# Mutating a minibinder against a SocA-like Panacea domain

The starting design is a 63-residue minibinder with three helices and a short strand, modelled against an antitoxin SocA-like Panacea domain-containing protein from Pseudomonadota.

Target sequence: MLNAKDVADFFLSPIDEEDGESVVTNLKLQKLLYYGQGYTLALLDCKLFDEEISCWNHGPVVESIYHQYKAHGRSPLPPSHLEINKYNDDELCILHLVRREYGQYEAWKLRDMTHEEAPFLNTPKGGIMDNDYIKEFFFNKVSQHSFNFDIERMRTRVEGNFVKMPSDIDQESFIDWVKSI

Starting binder sequence: MNNEDLTLEVIFFHNYLKRNSKKPNEISVSLIKDVIEHLQKKYTDEQTEKAAWLIKERLQEDQ

Backbone model:
Amino acid sequence: MLNAKDVADFFLSPIDEEDGESVVTNLKLQKLLYYGQGYTLALLDCKLFDEEISCWNHGPVVESIYHQYKAHGRSPLPPSHLEINKYNDDELCILHLVRREYGQYEAWKLRDMTHEEAPFLNTPKGGIMDNDYIKEFFFNKVSQHSFNFDIERMRTRVEGNFVKMPSDIDQESFIDWVKSI
Amino acid sequence: MNNEDLTLEVIFFHNYLKRNSKKPNEISVSLIKDVIEHLQKKYTDEQTEKAAWLIKERLQEDQ
Repeated sequence: MLNAKDVADFFLSPIDEEDGESVVTNLKLQKLLYYGQGYTLALLDCKLFDEEISCWNHGPVVESIYHQYKAHGRSPLPPSHLEINKYNDDELCILHLVRREYGQYEAWKLRDMTHEEAPFLNTPKGGIMDNDYIKEFFFNKVSQHSFNFDIERMRTRVEGNFVKMPSDIDQESFIDWVKSI
Repeated sequence: MNNEDLTLEVIFFHNYLKRNSKKPNEISVSLIKDVIEHLQKKYTDEQTEKAAWLIKERLQEDQ
């Protein structure tokens, strides 16, 4: 598990402009941290960082990171050096996905997006956003919008048998085994 | 299509199958078939075989 500063350093690392990213301000960084946590909760069923996410008027905030960069006001934040060995492969895949999906948006657009989402709408201002609620919201969002997989359709199709995963099968045979069961 | 996209599918479907399992190392027959069919629509046979295998390995690592 990373801390929120490690995740901030990823989003502030130098990225070539081929990804179409806009500049990162303190406000934008807070939204990227929120989306990083949400995607990790949905995809890995665990937290990306342990710090709580507060619900402020301008959206989700990691308070310690906000205060670290407060002196910059609305200005672009300075780049960070990325220590790539801090991150495991799953974390890197998720962080790259979040940067690809949201890095193009300006801070005000990301703020407005969070304001329309259930986790923000259902948290009292000044309160702590519930990670279990964030997880379920992002699980449904990611399923439909990132992978085009309709979990509602699957539930209505099948009440099914369960089987043990085979322990002595090779890679080339696995799909055929699935078809046989 | 790149390796990161396929890895994200593996991560998501591992979690999806795990969430719908009653016991470690067990899977719903219908769900694993639906996941394979979904992958087959989106990826080559080689990519689907690799992704399905990686999902299996992740499910077995949870034990």

The binder's first helix lays Leu8, Ile11, Phe12 and Tyr16 along a hydrophobic surface that includes target Leu43, Ile94, Phe139 and Phe147. Its strand and flanking residues form backbone hydrogen bonds with target Asn161, Val163 and Met165. The other two helices meet the target helix bearing Phe174, Ile175 and Val178.

All structures and mutation effects here come from computational prediction, not measurement. Each variant mutates the running best binder, initially the starting design.

## Phe12 to Tyr, Glu26 to Val

Problem: What comes of adding a hydroxyl in the first helix and removing a charge from the strand?

Solution: The pair is predicted to be neutral and is not kept. Tyr12 retains most of the ring's packing, trades target Phe149 for Val142, and hydrogen bonds to the backbone of target Phe139. Position 26 shifts from target Val163 and Lys164 to Phe162. Gains and losses may cancel.

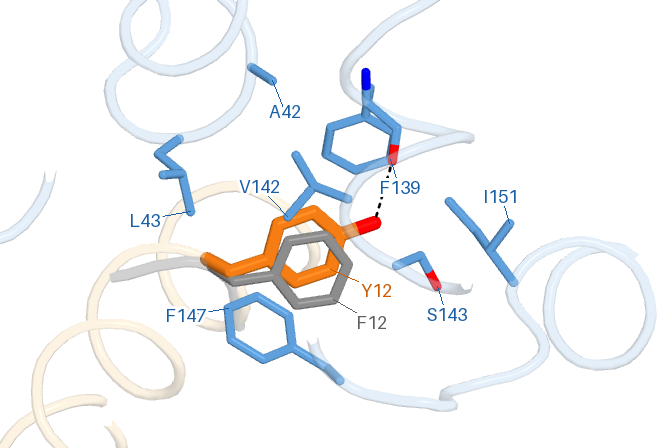
Phe12 to Tyr, with the old side chain gray, the new one orange, and target residues including Phe139 and Phe147 blue. The close-ups each come from a single predicted structure, whose polar contacts are dashed; the text goes by what most predictions agree on, which may be fewer bonds.

## Lys22 to Met, Gln60 to Met

Problem: How do methionines fare in a loop and the third helix?

Solution: Their predicted effect is neutral, so the running best stands. Position 22 only grazes target Phe162 either way. Met60 exchanges a hydrogen bond to the backbone of target Pro166 for packing against Met165 and Ser167, apparently an even trade.

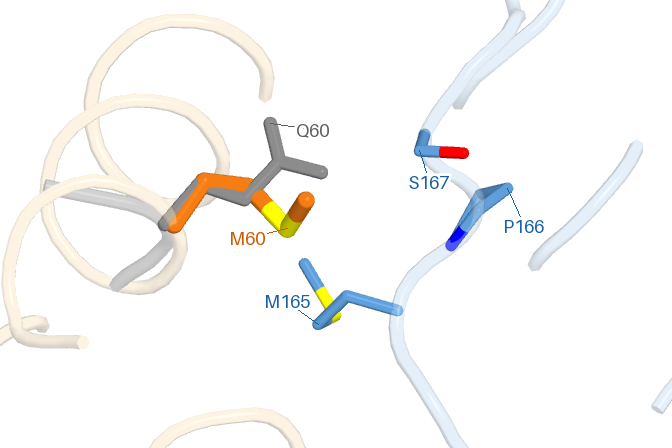
Gln60 to Met, beside target Met165, Pro166 and Ser167.

## Phe12 to Tyr, Asn20 to Val

Problem: What happens when the first helix takes both tyrosine and valine?

Solution: This variant is predicted to be deleterious. Tyr12 packs much as in its earlier variant, without the hydrogen bond, and Val20 gains target Val158. Elsewhere, binder Lys56 loses target Pro166 and Ile169. Since Tyr12 is tolerated with another partner, suspicion falls on valine, whose branching suits helices poorly.

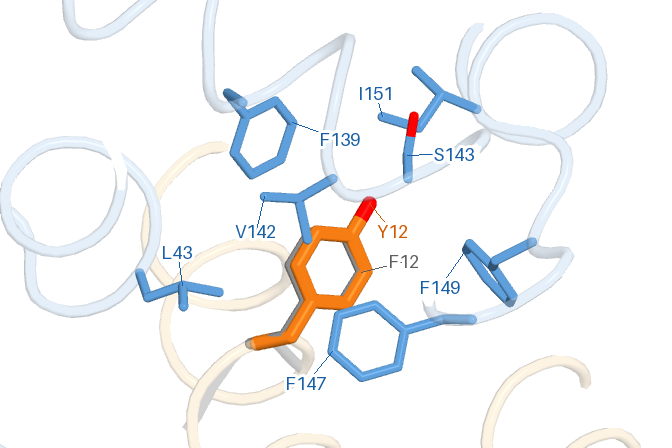
Phe12 to Tyr, among target Leu43, Phe139 and Phe147.

## Arg19 to Lys, Lys56 to Arg

Problem: What follows from swapping positive side chains between the first and third helices?

Solution: The swap is predicted to be deleterious. Lys19 loses the salt bridge to target Glu136 and the packing against Phe139, and sits near target Lys135, which may repel it. Arg56 keeps its hydrogen bond but no longer rests against target Pro166 or Ile169. Either mutation could be responsible.

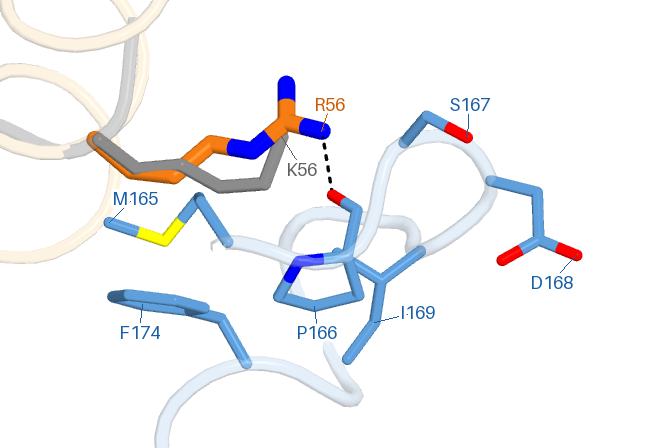
Lys56 to Arg, near target Met165, Pro166 and Phe174.

## Arg19 to Asn, Ser21 to Val

Problem: How does the end of the first helix respond to these uncharged replacements?

Solution: The prediction is neutral, and neither is kept. Asn19 gives up target Glu136 and Phe139 but hydrogen bonds to target Asp45, while position 21 stays peripheral. The salt bridge therefore seems replaceable by another polar contact.

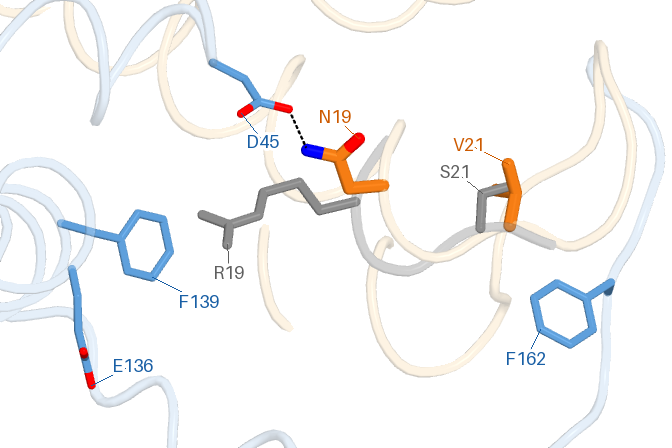
Arg19 to Asn and Ser21 to Val, with target Asp45, Glu136, Phe139 and Phe162.

## Leu8 to Val, Ser28 to Tyr, Glu49 to Pro, Trp53 to His

Problem: What results from two smaller helical side chains, a larger strand residue and a third-helix proline?

Solution: Together they are predicted to be strongly deleterious. Val8 loses target Cys93 and Ile94 while gaining target Leu43. His53 keeps only target Gln171 from tryptophan's broad footprint. Pro49 shifts to target Ile175 and may strain its helix. Tyr28 spreads onto target Val158 through Gly160, evidently without compensating.

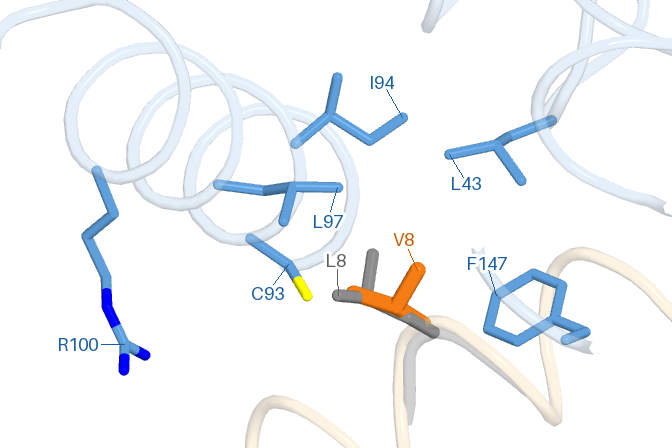
Leu8 to Val, facing target Cys93, Ile94, Leu97 and Phe147.

## Thr7 to Leu, Ile11 to Met

Problem: What do longer hydrophobic side chains do in the first helix?

Solution: They are predicted to be beneficial, and both enter the running best. Leu7 touches target Cys93, as threonine does. Met11 keeps target Leu43, Leu44 and Asp90 and also reaches Cys93 and Ile94. Binder Lys18 gains a salt bridge to target Asp45. Fuller packing may help, as may removing two beta-branched residues from a helix.

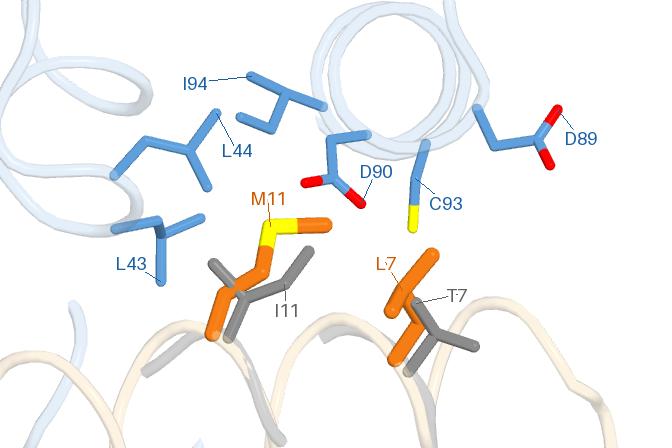
Ile11 to Met and Thr7 to Leu, against target Leu43, Leu44, Cys93 and Ile94.

## Asn2 to Trp, Leu8 to Lys, Arg19 to Met, Asn20 to Tyr

Problem: What if the first helix and its preceding loop gain aromatics while a positive charge moves?

Solution: A strongly deleterious effect is predicted. Lys8 hydrogen bonds to target Ser146 but leaves Cys93 and Ile94, and its charge is probably costly among hydrophobic neighbors. Met19 loses the salt bridge to target Glu136. Tyr20 reaches target Arg155 and Val158, while Trp2 finds no lasting partner.

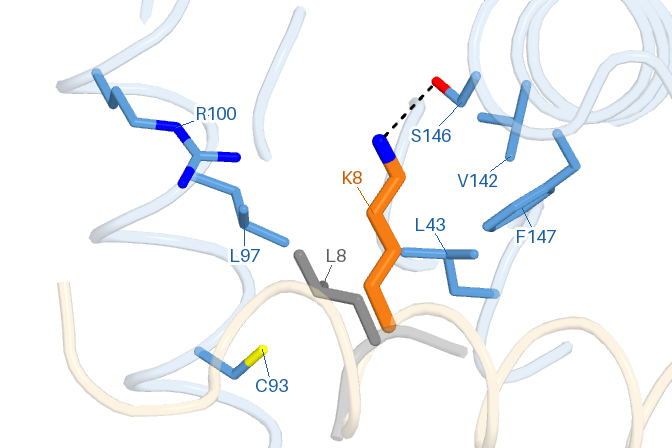
Leu8 to Lys, with target Leu43, Leu97, Ser146 and Phe147.

## Asp5 to Lys, Leu8 to Met, Ser30 to Ala, Ala52 to Phe

Problem: How does a charge reversal combine with nonpolar replacements across all three helices?

Solution: The combination is predicted to be deleterious. Lys5 loses the salt bridge to target Arg100, although binder Glu4 takes it over. Met8 loses target Ile94, and Ala30 remains marginal. Phe52 trades target Ile175 for Met165 and Val178, where its bulk may fit poorly. No single cause is isolated.

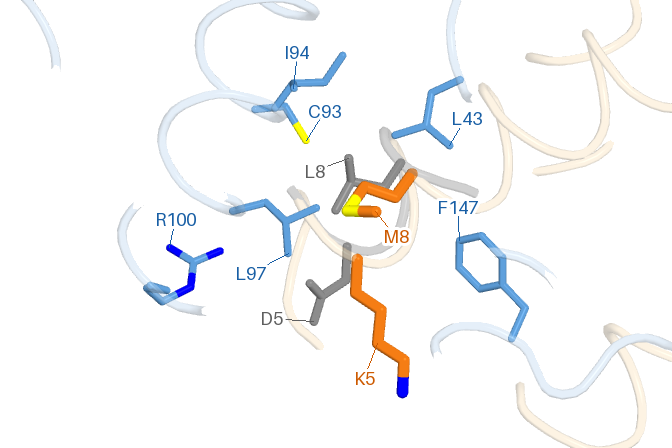
Leu8 to Met and Asp5 to Lys, near target Ile94, Leu97 and Arg100.

## Ser28 to Lys, Ala52 to Leu

Problem: What is the effect of enlarging small residues in the strand and third helix?

Solution: It is predicted to be neutral, leaving the running best unchanged. Lys28 keeps target Phe162 and adds Gly160. Leu52 holds target Ile175 but loses Phe174, so the extra bulk seems mainly to redistribute packing.

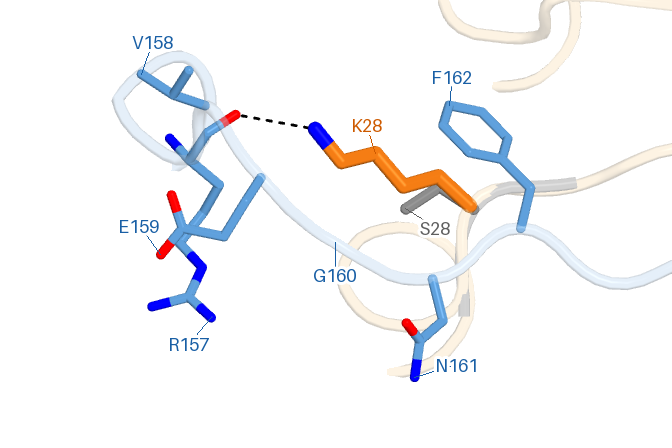
Ser28 to Lys, alongside target Gly160 and Phe162.

## Asn15 to Gln, Asn25 to Gly, Tyr43 to Phe, Ala52 to Leu

Problem: How does that same leucine fare with a longer first-helix amide and two loop mutations?

Solution: This set is predicted to be beneficial, and all four carry forward. Gln15 replaces a hydrogen bond to the backbone of target Ala42 with packing against target Leu43 and Phe139. Gly25 loses packing against target Met165 but preserves their backbone hydrogen bond. Binder position 43 stays off the interface, and Leu52 again meets target Ile175. Glutamine's reach is a plausible contributor, though the credit cannot be divided.

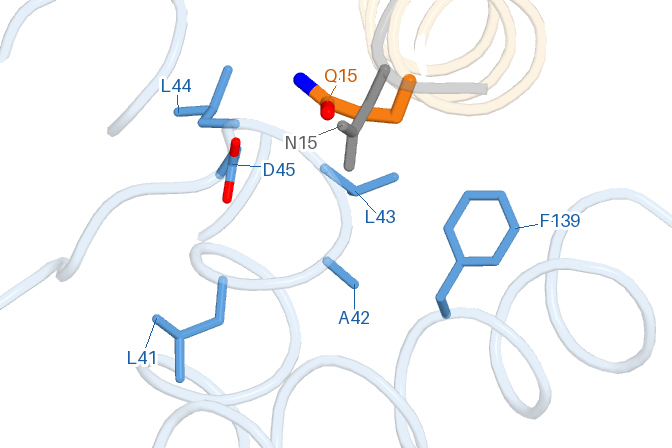
Asn15 to Gln, beside target Ala42, Leu43 and Phe139.

## Glu26 to Thr, His38 to Tyr, Lys42 to Asp, Gln60 to Glu

Problem: What comes of rearranging polar groups on the strand and the second and third helices?

Solution: The predicted result is neutral, and none is retained. Tyr38 packs more widely and hydrogen bonds to the backbone of target Phe147, perhaps offsetting the bond that Asp42 loses there. Thr26 lets go of target Lys164, and Glu60 loses the hydrogen bond to target Pro166.

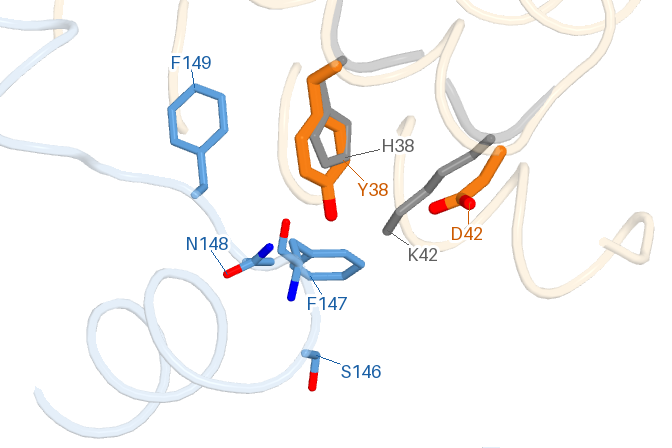
His38 to Tyr and Lys42 to Asp, by target Phe147, Asn148 and Phe149.

## Met11 to Leu, Glu26 to Thr, Ile27 to Tyr, Glu57 to Gln

Problem: What happens when two strand mutations accompany replacements in the first and third helices?

Solution: The variant is predicted to be neutral and is set aside. Leu11 loses target Leu43 and Cys93 but still reaches Ile94. Thr26 shifts to target Phe162, and Gln57 stays off the interface. Tyr27 loses target Trp177 yet keeps the backbone pairing with Val163, which may explain the strand's tolerance.

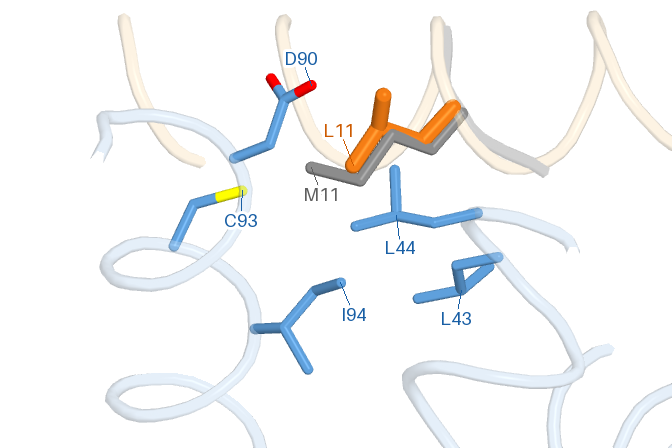
Met11 to Leu, with target Leu44, Asp90 and Ile94.

## Ile36 to Leu, Gln40 to Glu

Problem: How does the second helix take altered branching and an added acid?

Solution: A neutral effect is predicted, so the running best holds. Leu36 adds target Ile175 and Lys179 to its contact with Val178, while Glu40 only brushes Lys179. Binder Glu49 loses its salt bridge to that lysine, possibly cancelling the gain.

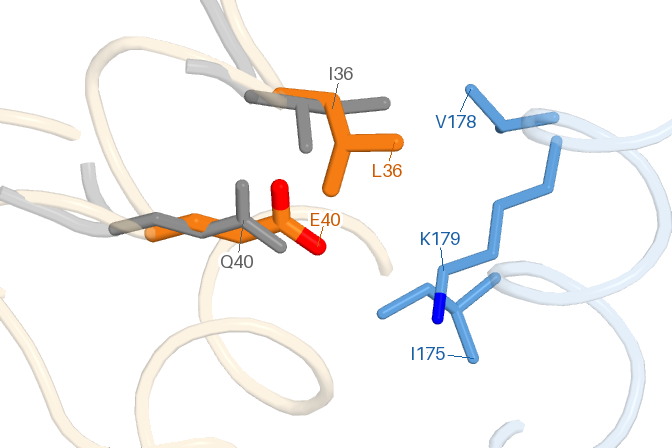
Ile36 to Leu and Gln40 to Glu, near target Ile175, Val178 and Lys179.

## Leu7 to Thr, Glu9 to Ser, Met11 to Gln, Ser30 to Ala

Problem: What do uncharged polar residues in the first helix and alanine in the second bring?

Solution: They are predicted to be neutral and are not adopted. Gln11 keeps target Leu43, Leu44 and Ile94 and hydrogen bonds to Asp90. That may balance the losses: Thr7 leaves target Asp89, Ser9 scarcely reaches target Phe147, and Ala30 trades a hydrogen bond to target Arg157 for packing.

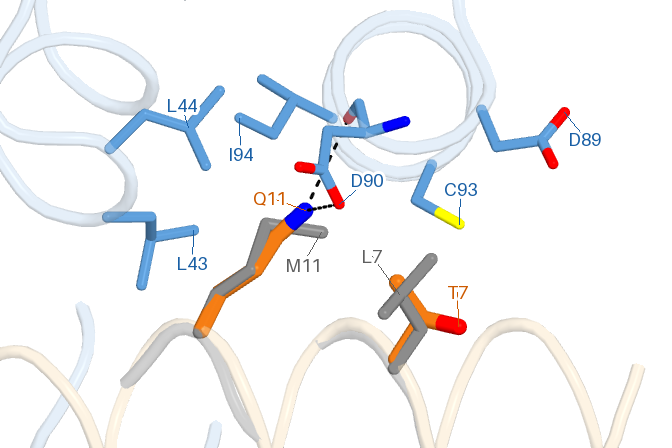
Met11 to Gln and Leu7 to Thr, facing target Asp89, Asp90 and Ile94.

## Lys18 to Phe, Arg19 to Val, Val29 to Ile, Leu52 to Tyr

Problem: What if the first helix sheds two charges while the others gain bulk?

Solution: The outcome is predicted to be deleterious. Phe18 and Val19 lose the salt bridges to target Asp45 and Glu136 and form nothing steady instead. Ile29 keeps its backbone pairing but loses target Ile181. Tyr52, like phenylalanine before it, leaves target Ile175 for Met165, Phe174 and Val178. Both lost charges and aromatic bulk may contribute.

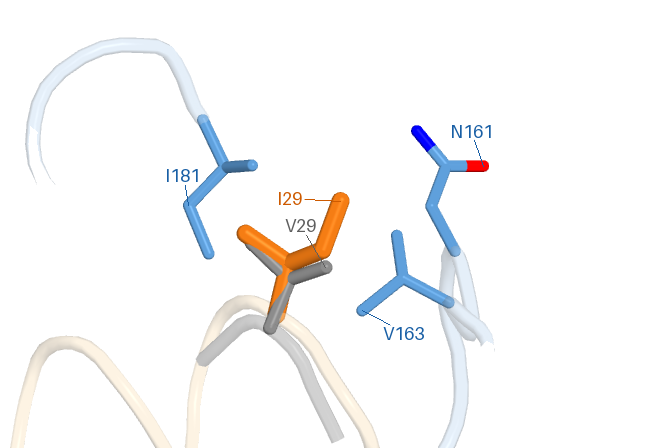
Val29 to Ile, among target Asn161, Val163 and Ile181.

## Phe13 to Tyr, Gln15 to Met, Glu26 to Trp, Leu59 to Trp

Problem: How do two first-helix mutations combine with tryptophans in the strand and third helix?

Solution: These are predicted to be deleterious. Tyr13 loses target Phe149, and binder Leu8 and Met11 both lose target Ile94. Met15 adds target Asp45, Trp26 adds target Phe162, and Trp59 stays on target Met165. Looser hydrophobic packing along the first helix may outweigh the additions.

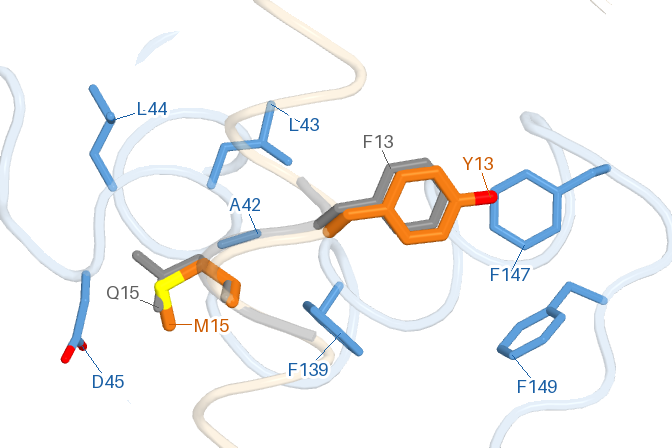
Gln15 to Met and Phe13 to Tyr, with target Leu43, Asp45, Phe139 and Phe149.

## What this target wants from a binder

The best design carries Thr7 to Leu, Ile11 to Met, Asn15 to Gln, Asn25 to Gly, Tyr43 to Phe and Ala52 to Leu. It is predicted to be far better than the start, with a confidently modelled interface.

Final binder sequence: MNNEDLLLEVMFFHQYLKRNSKKPGEISVSLIKDVIEHLQKKFTDEQTEKALWLIKERLQEDQ

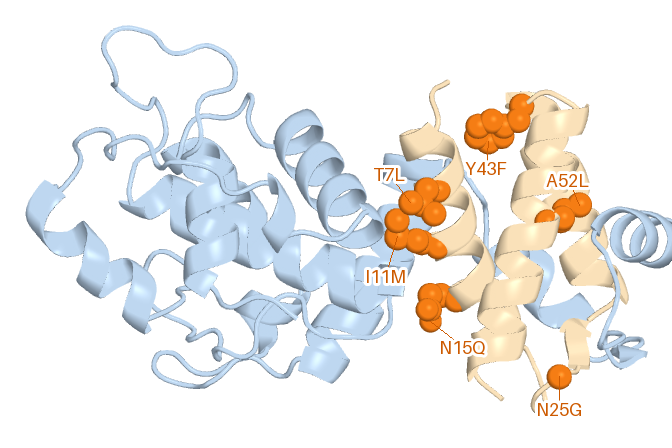
The final complex, with the target pale blue, the binder pale orange, and side chains that differ from the start as orange spheres.

The predictions favor a first helix that fills the hydrophobic surface around target Leu43, Ile94, Phe139 and Phe147. On the binder, that means leucine at 8, aromatics at 12, 13 and 16, glutamine at 15, and a residue at 11 that reaches target Ile94, as methionine, leucine and glutamine all do. They also favor polar partners for target Asp45 or Glu136, backbone pairing through binder positions 25, 27 and 29, and binder Leu52 and Trp53 against target Ile175 and Phe174, respectively.

The predictions disfavor variants that replace binder Leu8, put an aromatic at 52 or valine or tyrosine at 20, or leave position 19 without a favorable polar partner. Because every variant combines mutations, these single-position preferences remain inferences.